# Editing a minibinder against the quinol monooxygenase YgiN

The target is the quinol monooxygenase YgiN from Actinomycetes, or possibly one domain of it.

Target sequence: MNDTSGRHYLVLAEYLPEEGRTAEVLALLGELAEASRAEPGNLGYRFHRDAERPDRILIVEHYTDAAAFQAHRDSEHFRRIGAGRILPLLAERTVTAYEGPV

The site combines a helical region of the target, including F69, R73, F78, R79 and L87, with strand residues such as Y9, R93, V95 and A97. The binder is an 88-residue minibinder.

Starting design: SPFTAIEVMNMSPEKFVEVFDKFFDSGELDDAHSIAYDYLTLAPIRKETRAAHKKVLDKLEKSPLFDYFQKNKDLKDLISFLKGALGV

Computed backbone of the complex, before any changes:
Amino acid sequence: MNDTSGRHYLVLAEYLPEEGRTAEVLALLGELAEASRAEPGNLGYRFHRDAERPDRILIVEHYTDAAAFQAHRDSEHFRRIGAGRILPLLAERTVTAYEGPV
Amino acid sequence: SPFTAIEVMNMSPEKFVEVFDKFFDSGELDDAHSIAYDYLTLAPIRKETRAAHKKVLDKLEKSPLFDYFQKNKDLKDLISFLKGALGV
């Protein structure tokens, strides 16, 4: 019997906010995370400050499949909060995705 | 869409421009919008890729679709993000 720990679409995003904007980005990520966890295909959404470089933020997202991740990026909350508020505050960003067992 | 998120994440700026122009030239404006949105939300923005992304920004701003981009808030905001990250 499979559980959510074996689900198949992991997304890792690393954000570096512009100087002085880390607290604002973290607050917005709290709002985005709450909305994202309500998505039918979301299996988890967590964000973390890097202990050695505390302005770097790692976001760990789990989805049932690639279509669920696409639905996340097309959602009203991602367009409004993610694309419209968070991304403009970033100096650097990477996003990677992995399919298969987590 | 013919591209997965993983394919877009690994798309060079030059490949993005090629794909975008192909959709635009064929009149497939929804696909052109979709690939631009995907690229701008997924492509890495780092010190090492800044020059390449300045070329992408220049291409998007000179596109005949620029008026369409200005009317679409998502793309307008993402273009502004890219300009801010690149210091332009």

All structures and outcomes here come from a structural model, so they are plausible predictions that no measurement has verified. Each trial edits the template, the best design so far, and is compared with it.

## Trial 1: L42D

Binder L42, in helix 3, rests against the target's F69, R73 and V95. Can aspartate serve here, with an arginine so close?

The edit is computed to be strongly unfavorable, and the model finds no reliable pose. Burying a charge against phenylalanine and valine probably costs more than pairing with R73 could repay.

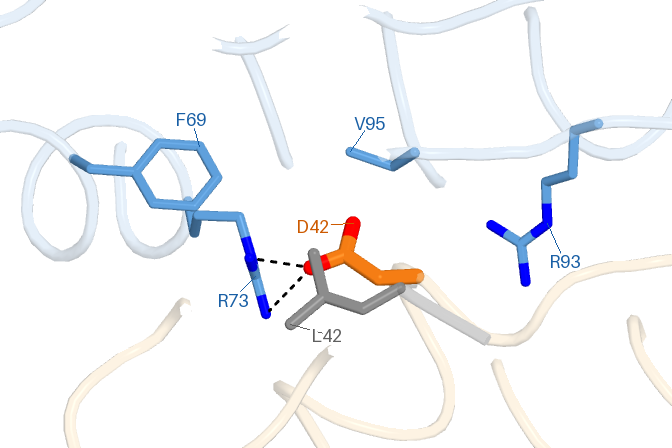
L42D beside target F69, R73, R93 and V95, with the old side chain gray, the new one orange and target residues blue. Dashes in these pictures mark polar contacts in a single prediction; the discussion ignores those that don't recur across predictions.

## Trial 2: T41V

Binder T41, also in helix 3, hydrogen-bonds through its backbone to target R93. What happens when a methyl replaces its hydroxyl?

The variant is superior by the score and becomes the template. V41 keeps the backbone bond and meets target F78, while binder L82 gains contact with target L87. A snugger fit against these nonpolar residues may explain the gain.

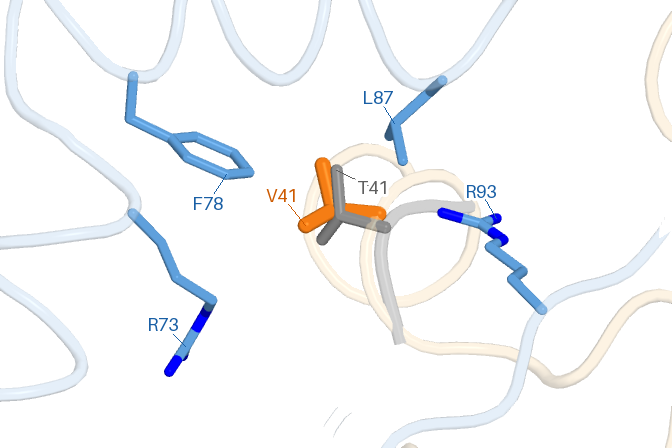
T41V with target R73, F78, L87 and R93.

## Trial 3: A85F

Binder A85, in helix 6, lies against target P88. Does phenylalanine make more of this spot?

The edit is computed to be unfavorable. F85 only grazes target L90 and A91. Binder F81 trades target G84 for L87, and binder L82 loses L87, suggesting that the ring displaces the helix.

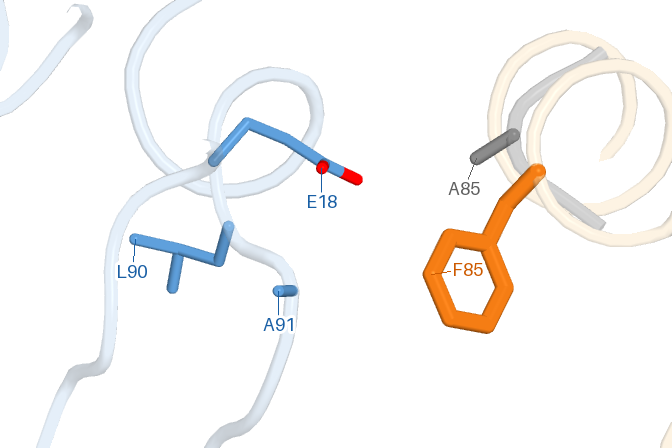
A85F with target E18, L90 and A91, the old binder laid onto the new pose.

## Trial 4: D38L

Binder D38, in helix 3, forms a salt bridge with target R73. Can leucine stand in?

This variant is far inferior by the score, with no dependable placement on the target. Leucine cannot balance the arginine's charge, so the salt bridge likely helps anchor the helix.

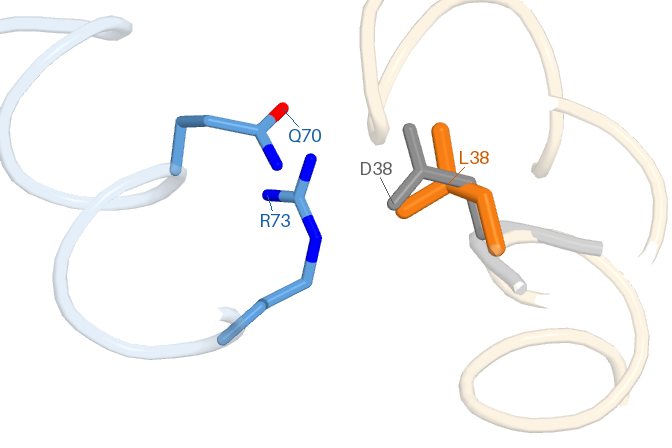
D38L with target Q70 and R73, the variant laid onto the earlier design's pose.

## Trial 5: T49S

Binder T49, in helix 4, has no lasting contact with the target. Does removing its methyl group matter?

The change is computed to be unfavorable. S49 also stays clear of the target, and binder L82 loses target L87. The contacts offer no direct explanation.

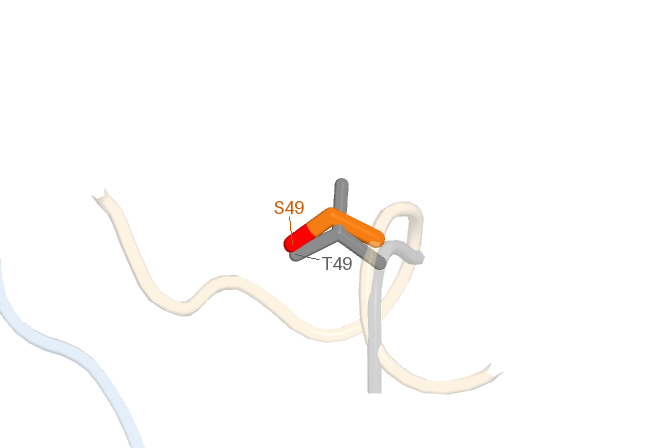
T49S, with no target residue close enough to draw.

## Trial 6: V41Y

Binder V41 touches target F78 and bonds through its backbone to R93. How does an aromatic ring fare here?

By the score, tyrosine is far inferior, and no trustworthy pose emerges. The space beside F78 is probably too tight for the ring.

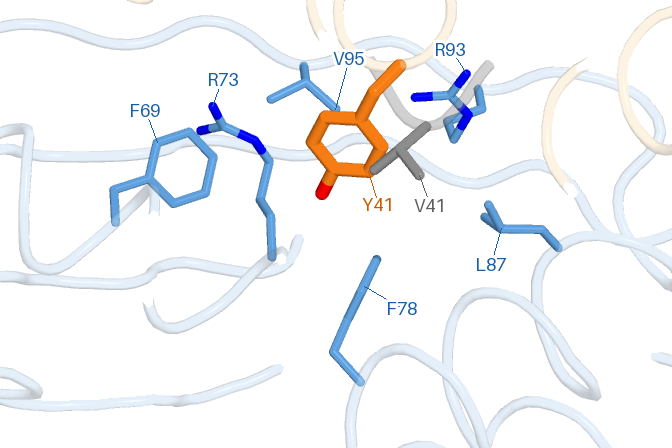
V41Y with target F69, R73, F78, L87, R93 and V95.

## Trial 7: V41I

Isoleucine is just one carbon larger than binder V41, which sits against target F78. What does this smaller step do?

The two designs are about level by the score, and the template keeps valine. I41 retains F78 and the backbone bond to R93, and also reaches target R73 and L87. The extra carbon seems to fit, but more contacts need not mean a better design.

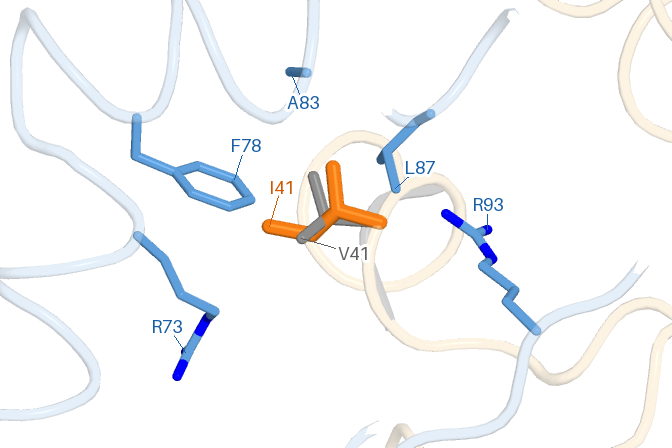
V41I with target R73, F78, A83, L87 and R93.

## Trial 8: I6M

Binder I6, in helix 1, leans on target A97. Is the longer, more flexible methionine a better match?

It is inferior by the score. M6 touches target Y9 and Y98 as well as A97, but in helix 6, binder L82 and A85 lose target L87 and P88. Contact gained on one side may come at the other side's expense.

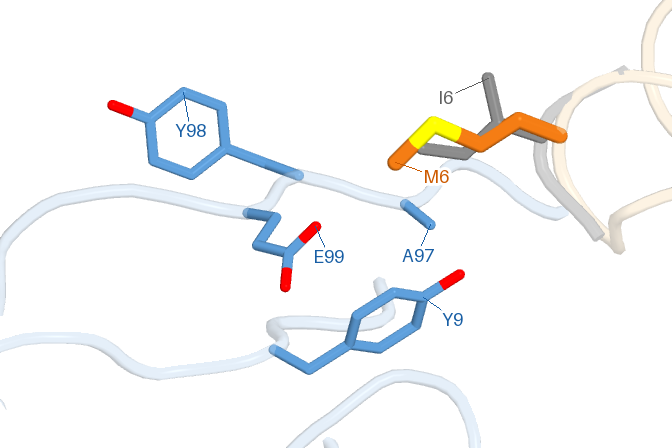
I6M with target Y9, A97, Y98 and E99.

## Trial 9: Y37F

Binder Y37, in helix 3, hydrogen-bonds to the backbone of target R73. Is the ring enough without its hydroxyl?

The edit is computed to be strongly unfavorable. F37 merely brushes target R73 and R79. Since only the hydroxyl is removed, its hydrogen bond is very likely what makes tyrosine valuable here.

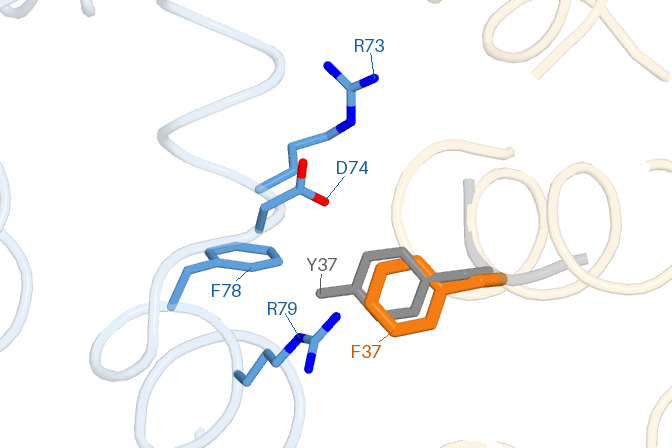
Y37F with target R73, D74, F78 and R79.

## Trial 10: L82M

Binder L82, in helix 6, contacts target L87. Can methionine do the same job?

The variant is inferior by the score. M82 makes no consistent target contact, and binder A85 loses target P88. Branched leucine may seat this helix better than a flexible chain does.

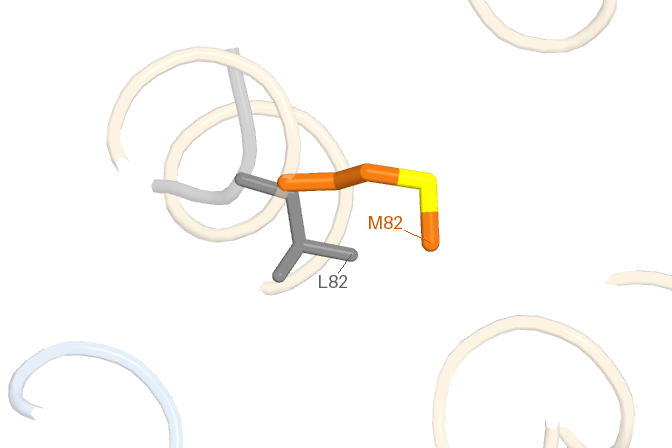
L82M, the old binder laid onto the new pose, with no target residue close enough to draw.

## Trial 11: A43K

Binder A43, in the loop after helix 3, makes a backbone hydrogen bond to target R93. Does the side chain matter when the backbone makes the contact?

Lysine is computed to be unfavorable. The bond survives, but binder M9, L82 and A85 lose target F69, L87 and P88, respectively. A longer side chain may disturb how the binder sits, and a positive charge near R93 could add to the cost.

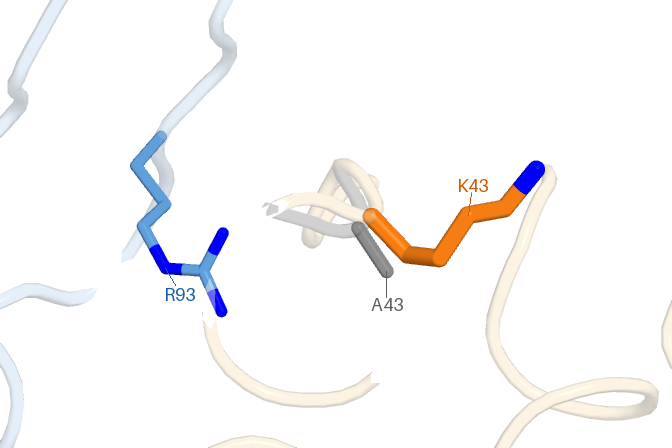
A43K with target R93.

## Trial 12: Y37A

Alanine removes the ring of binder Y37 along with the hydroxyl that bonds to target R73's backbone. What follows?

The design is far inferior by the score, and the model cannot place it with confidence. As with phenylalanine, the missing hydrogen bond is the likely cause, perhaps compounded by the gap the ring leaves.

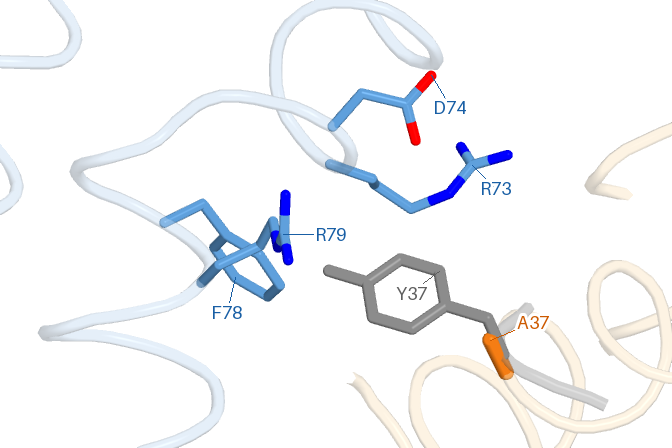
Y37A with target R73, D74, F78 and R79.

## Trial 13: A43W

Binder A43 meets target R93 through its backbone. How does a large but uncharged side chain do here?

Tryptophan is computed to be strongly unfavorable. The backbone bond remains, while binder L82 loses target L87. That small change hardly explains the drop, but together with lysine it suggests that this loop position tolerates bulk poorly.

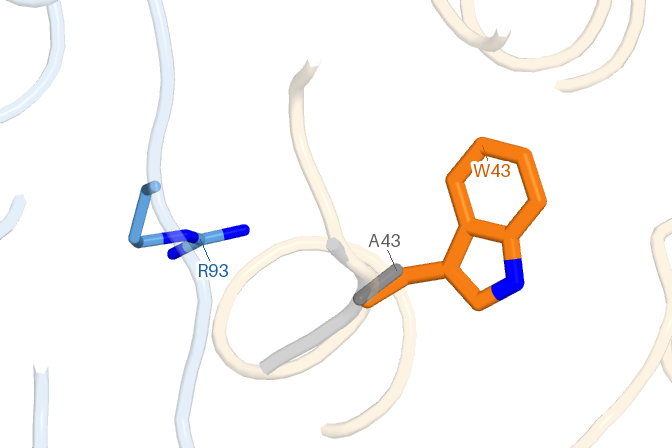
A43W with target R93.

## Trial 14: K47R

Binder K47, in helix 4, makes only glancing contact with target E92. Can arginine turn this into a salt bridge?

By the score, the variant is inferior. R47 remains just as marginal to E92, and binder L82 loses target L87. No salt bridge appears, and the reason for the decline is unclear.

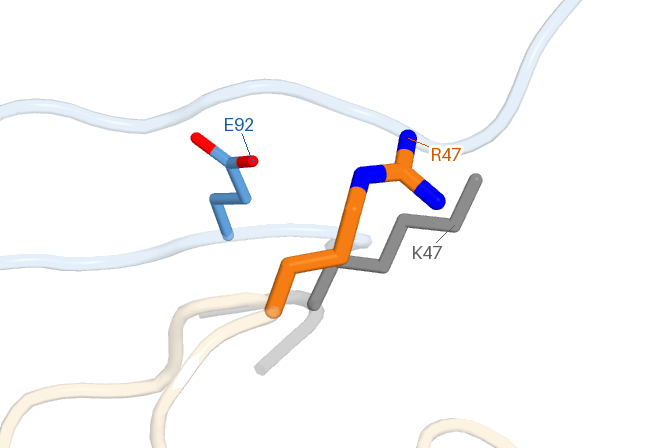
K47R with target E92.

## Trial 15: A5Y

Binder A5, in helix 1, sits against target F69. Could tyrosine stack with that ring?

The edit is computed to be strongly unfavorable, leaving no credible pose. Alanine probably allows a close approach to F69 that tyrosine blocks.

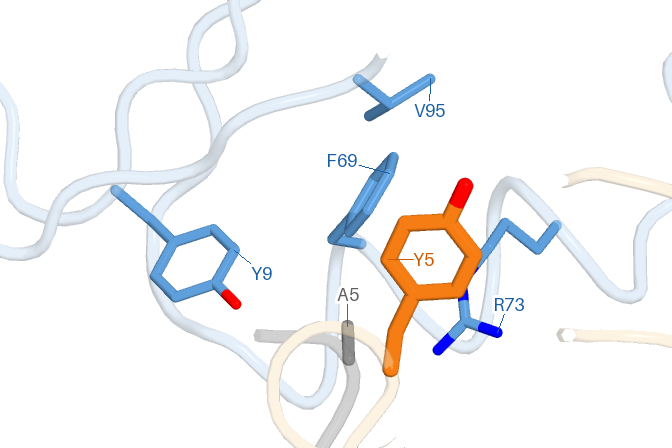
A5Y with target Y9, F69, R73 and V95.

## Trial 16: R46Y

Binder R46, a loop residue, lightly touches target E92 and T94. Is such a peripheral position free to take tyrosine?

The variant is far inferior by the score, and its placement is uncertain. Arginine's charge near E92, or its flexibility, may matter, though such faint contacts do not account for the size of the effect.

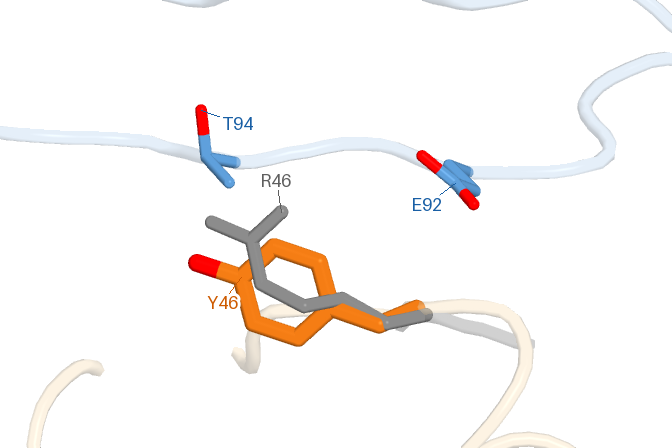
R46Y with target E92 and T94.

## Trial 17: L75W

Binder L75, in helix 6, makes no persistent target contact. What does tryptophan do in its place?

The design is far superior by the score and becomes the template. W75 does not engage the target either, but the interface shifts. Binder L40 gains target L87, and binder I45 gains L87 and L90. Meanwhile, binder D74, L78 and L82 stop nestling against target R79, A83 and L87, respectively.

The effect is presumably indirect: tryptophan may repack the binder so that helix 3 and the following loop sit closer to the target's leucines.

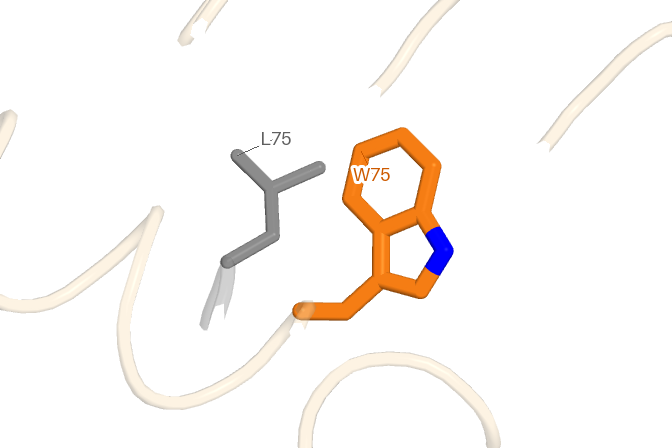
L75W, the old binder laid onto the new pose, with no target residue close enough to draw.

## Trial 18: V41T

In the template carrying W75, binder V41 still touches target F78 and bonds through its backbone to R93. What does restoring threonine do?

The edit is computed to be roughly neutral, and valine stays. T41 keeps both contacts and adds a hydrogen bond to target R73. Threonine now reaches F78 too, which may be why valine's earlier advantage fades. An edit's value can depend on the rest of the design.

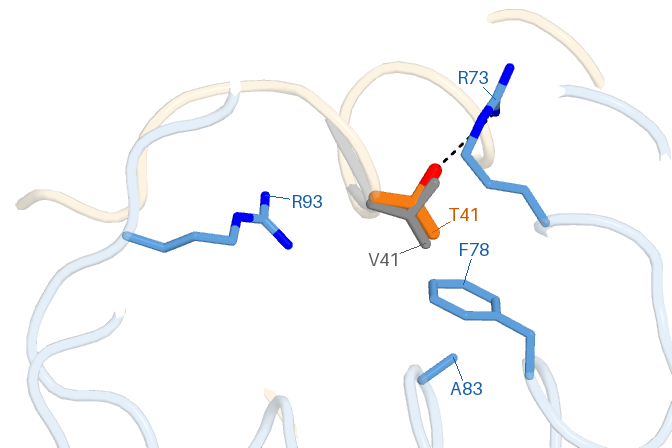
V41T with target R73, F78, A83 and R93.

## Trial 19: A43W

Binder A43 retains its backbone bond to target R93 in this template. Does tryptophan behave differently here with W75 present?

It is again far inferior by the score. W43 only skims R93, binder L40 loses its backbone bond to R93, and binder I45 loses target L87 and L90. Binder Y37 gains some contact with target R73. The bulk seems to pry the loop away from the target.

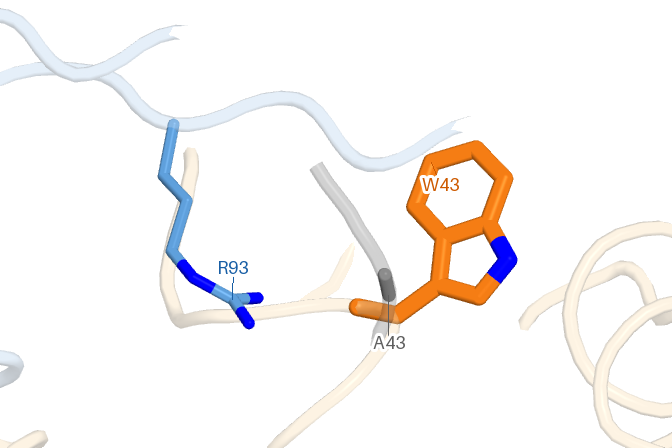
A43W with target R93.

## What this target wants from a binder

The best design carries T41V and L75W. It is far superior to the start by the score, and its interface is predicted with confidence.

Final design: SPFTAIEVMNMSPEKFVEVFDKFFDSGELDDAHSIAYDYLVLAPIRKETRAAHKKVLDKLEKSPLFDYFQKNKDWKDLISFLKGALGV

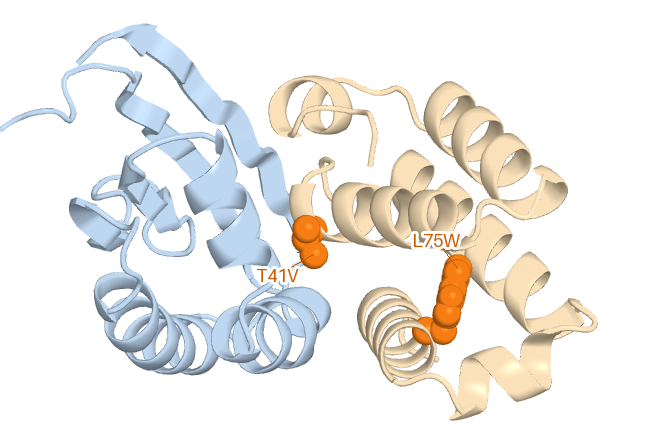
The final complex, with the target pale blue, the binder pale orange and the side chains that differ from the start as orange spheres.

The predictions favor two polar anchors on target R73: the hydroxyl of binder Y37 for its backbone, and acidic D38 for its side chain. Beside them, they favor nonpolar L42 and small A5 against target F69. Binder position 41 suits a compact, branched residue against target F78, with valine matched by isoleucine in one template and threonine in the other.

Binder L40, V41, A43 and I45 hold target R93 through backbone hydrogen bonds, and position 43 does best as alanine among the residues tried. Binder I6 and M9 cover the target strand around A97, while L40, I45 and A85 gather around target L87. Binder R50 bonds to the backbone of target L90 and A91, D77 pairs with target R79, and F81 lies along target R79, A83 and G84, though no trial tests these three. Away from the interface, tryptophan is favored at binder position 75, probably for how it shapes the binder.

The predictions disfavor a charge at binder position 42, loss of either R73 anchor, and large rings at positions 5, 41, 43, 46 and 85. Even mild substitutions at 6, 47, 49 and 82 are computed to be unfavorable, so neither chemical similarity nor added contact is a safe guide on its own.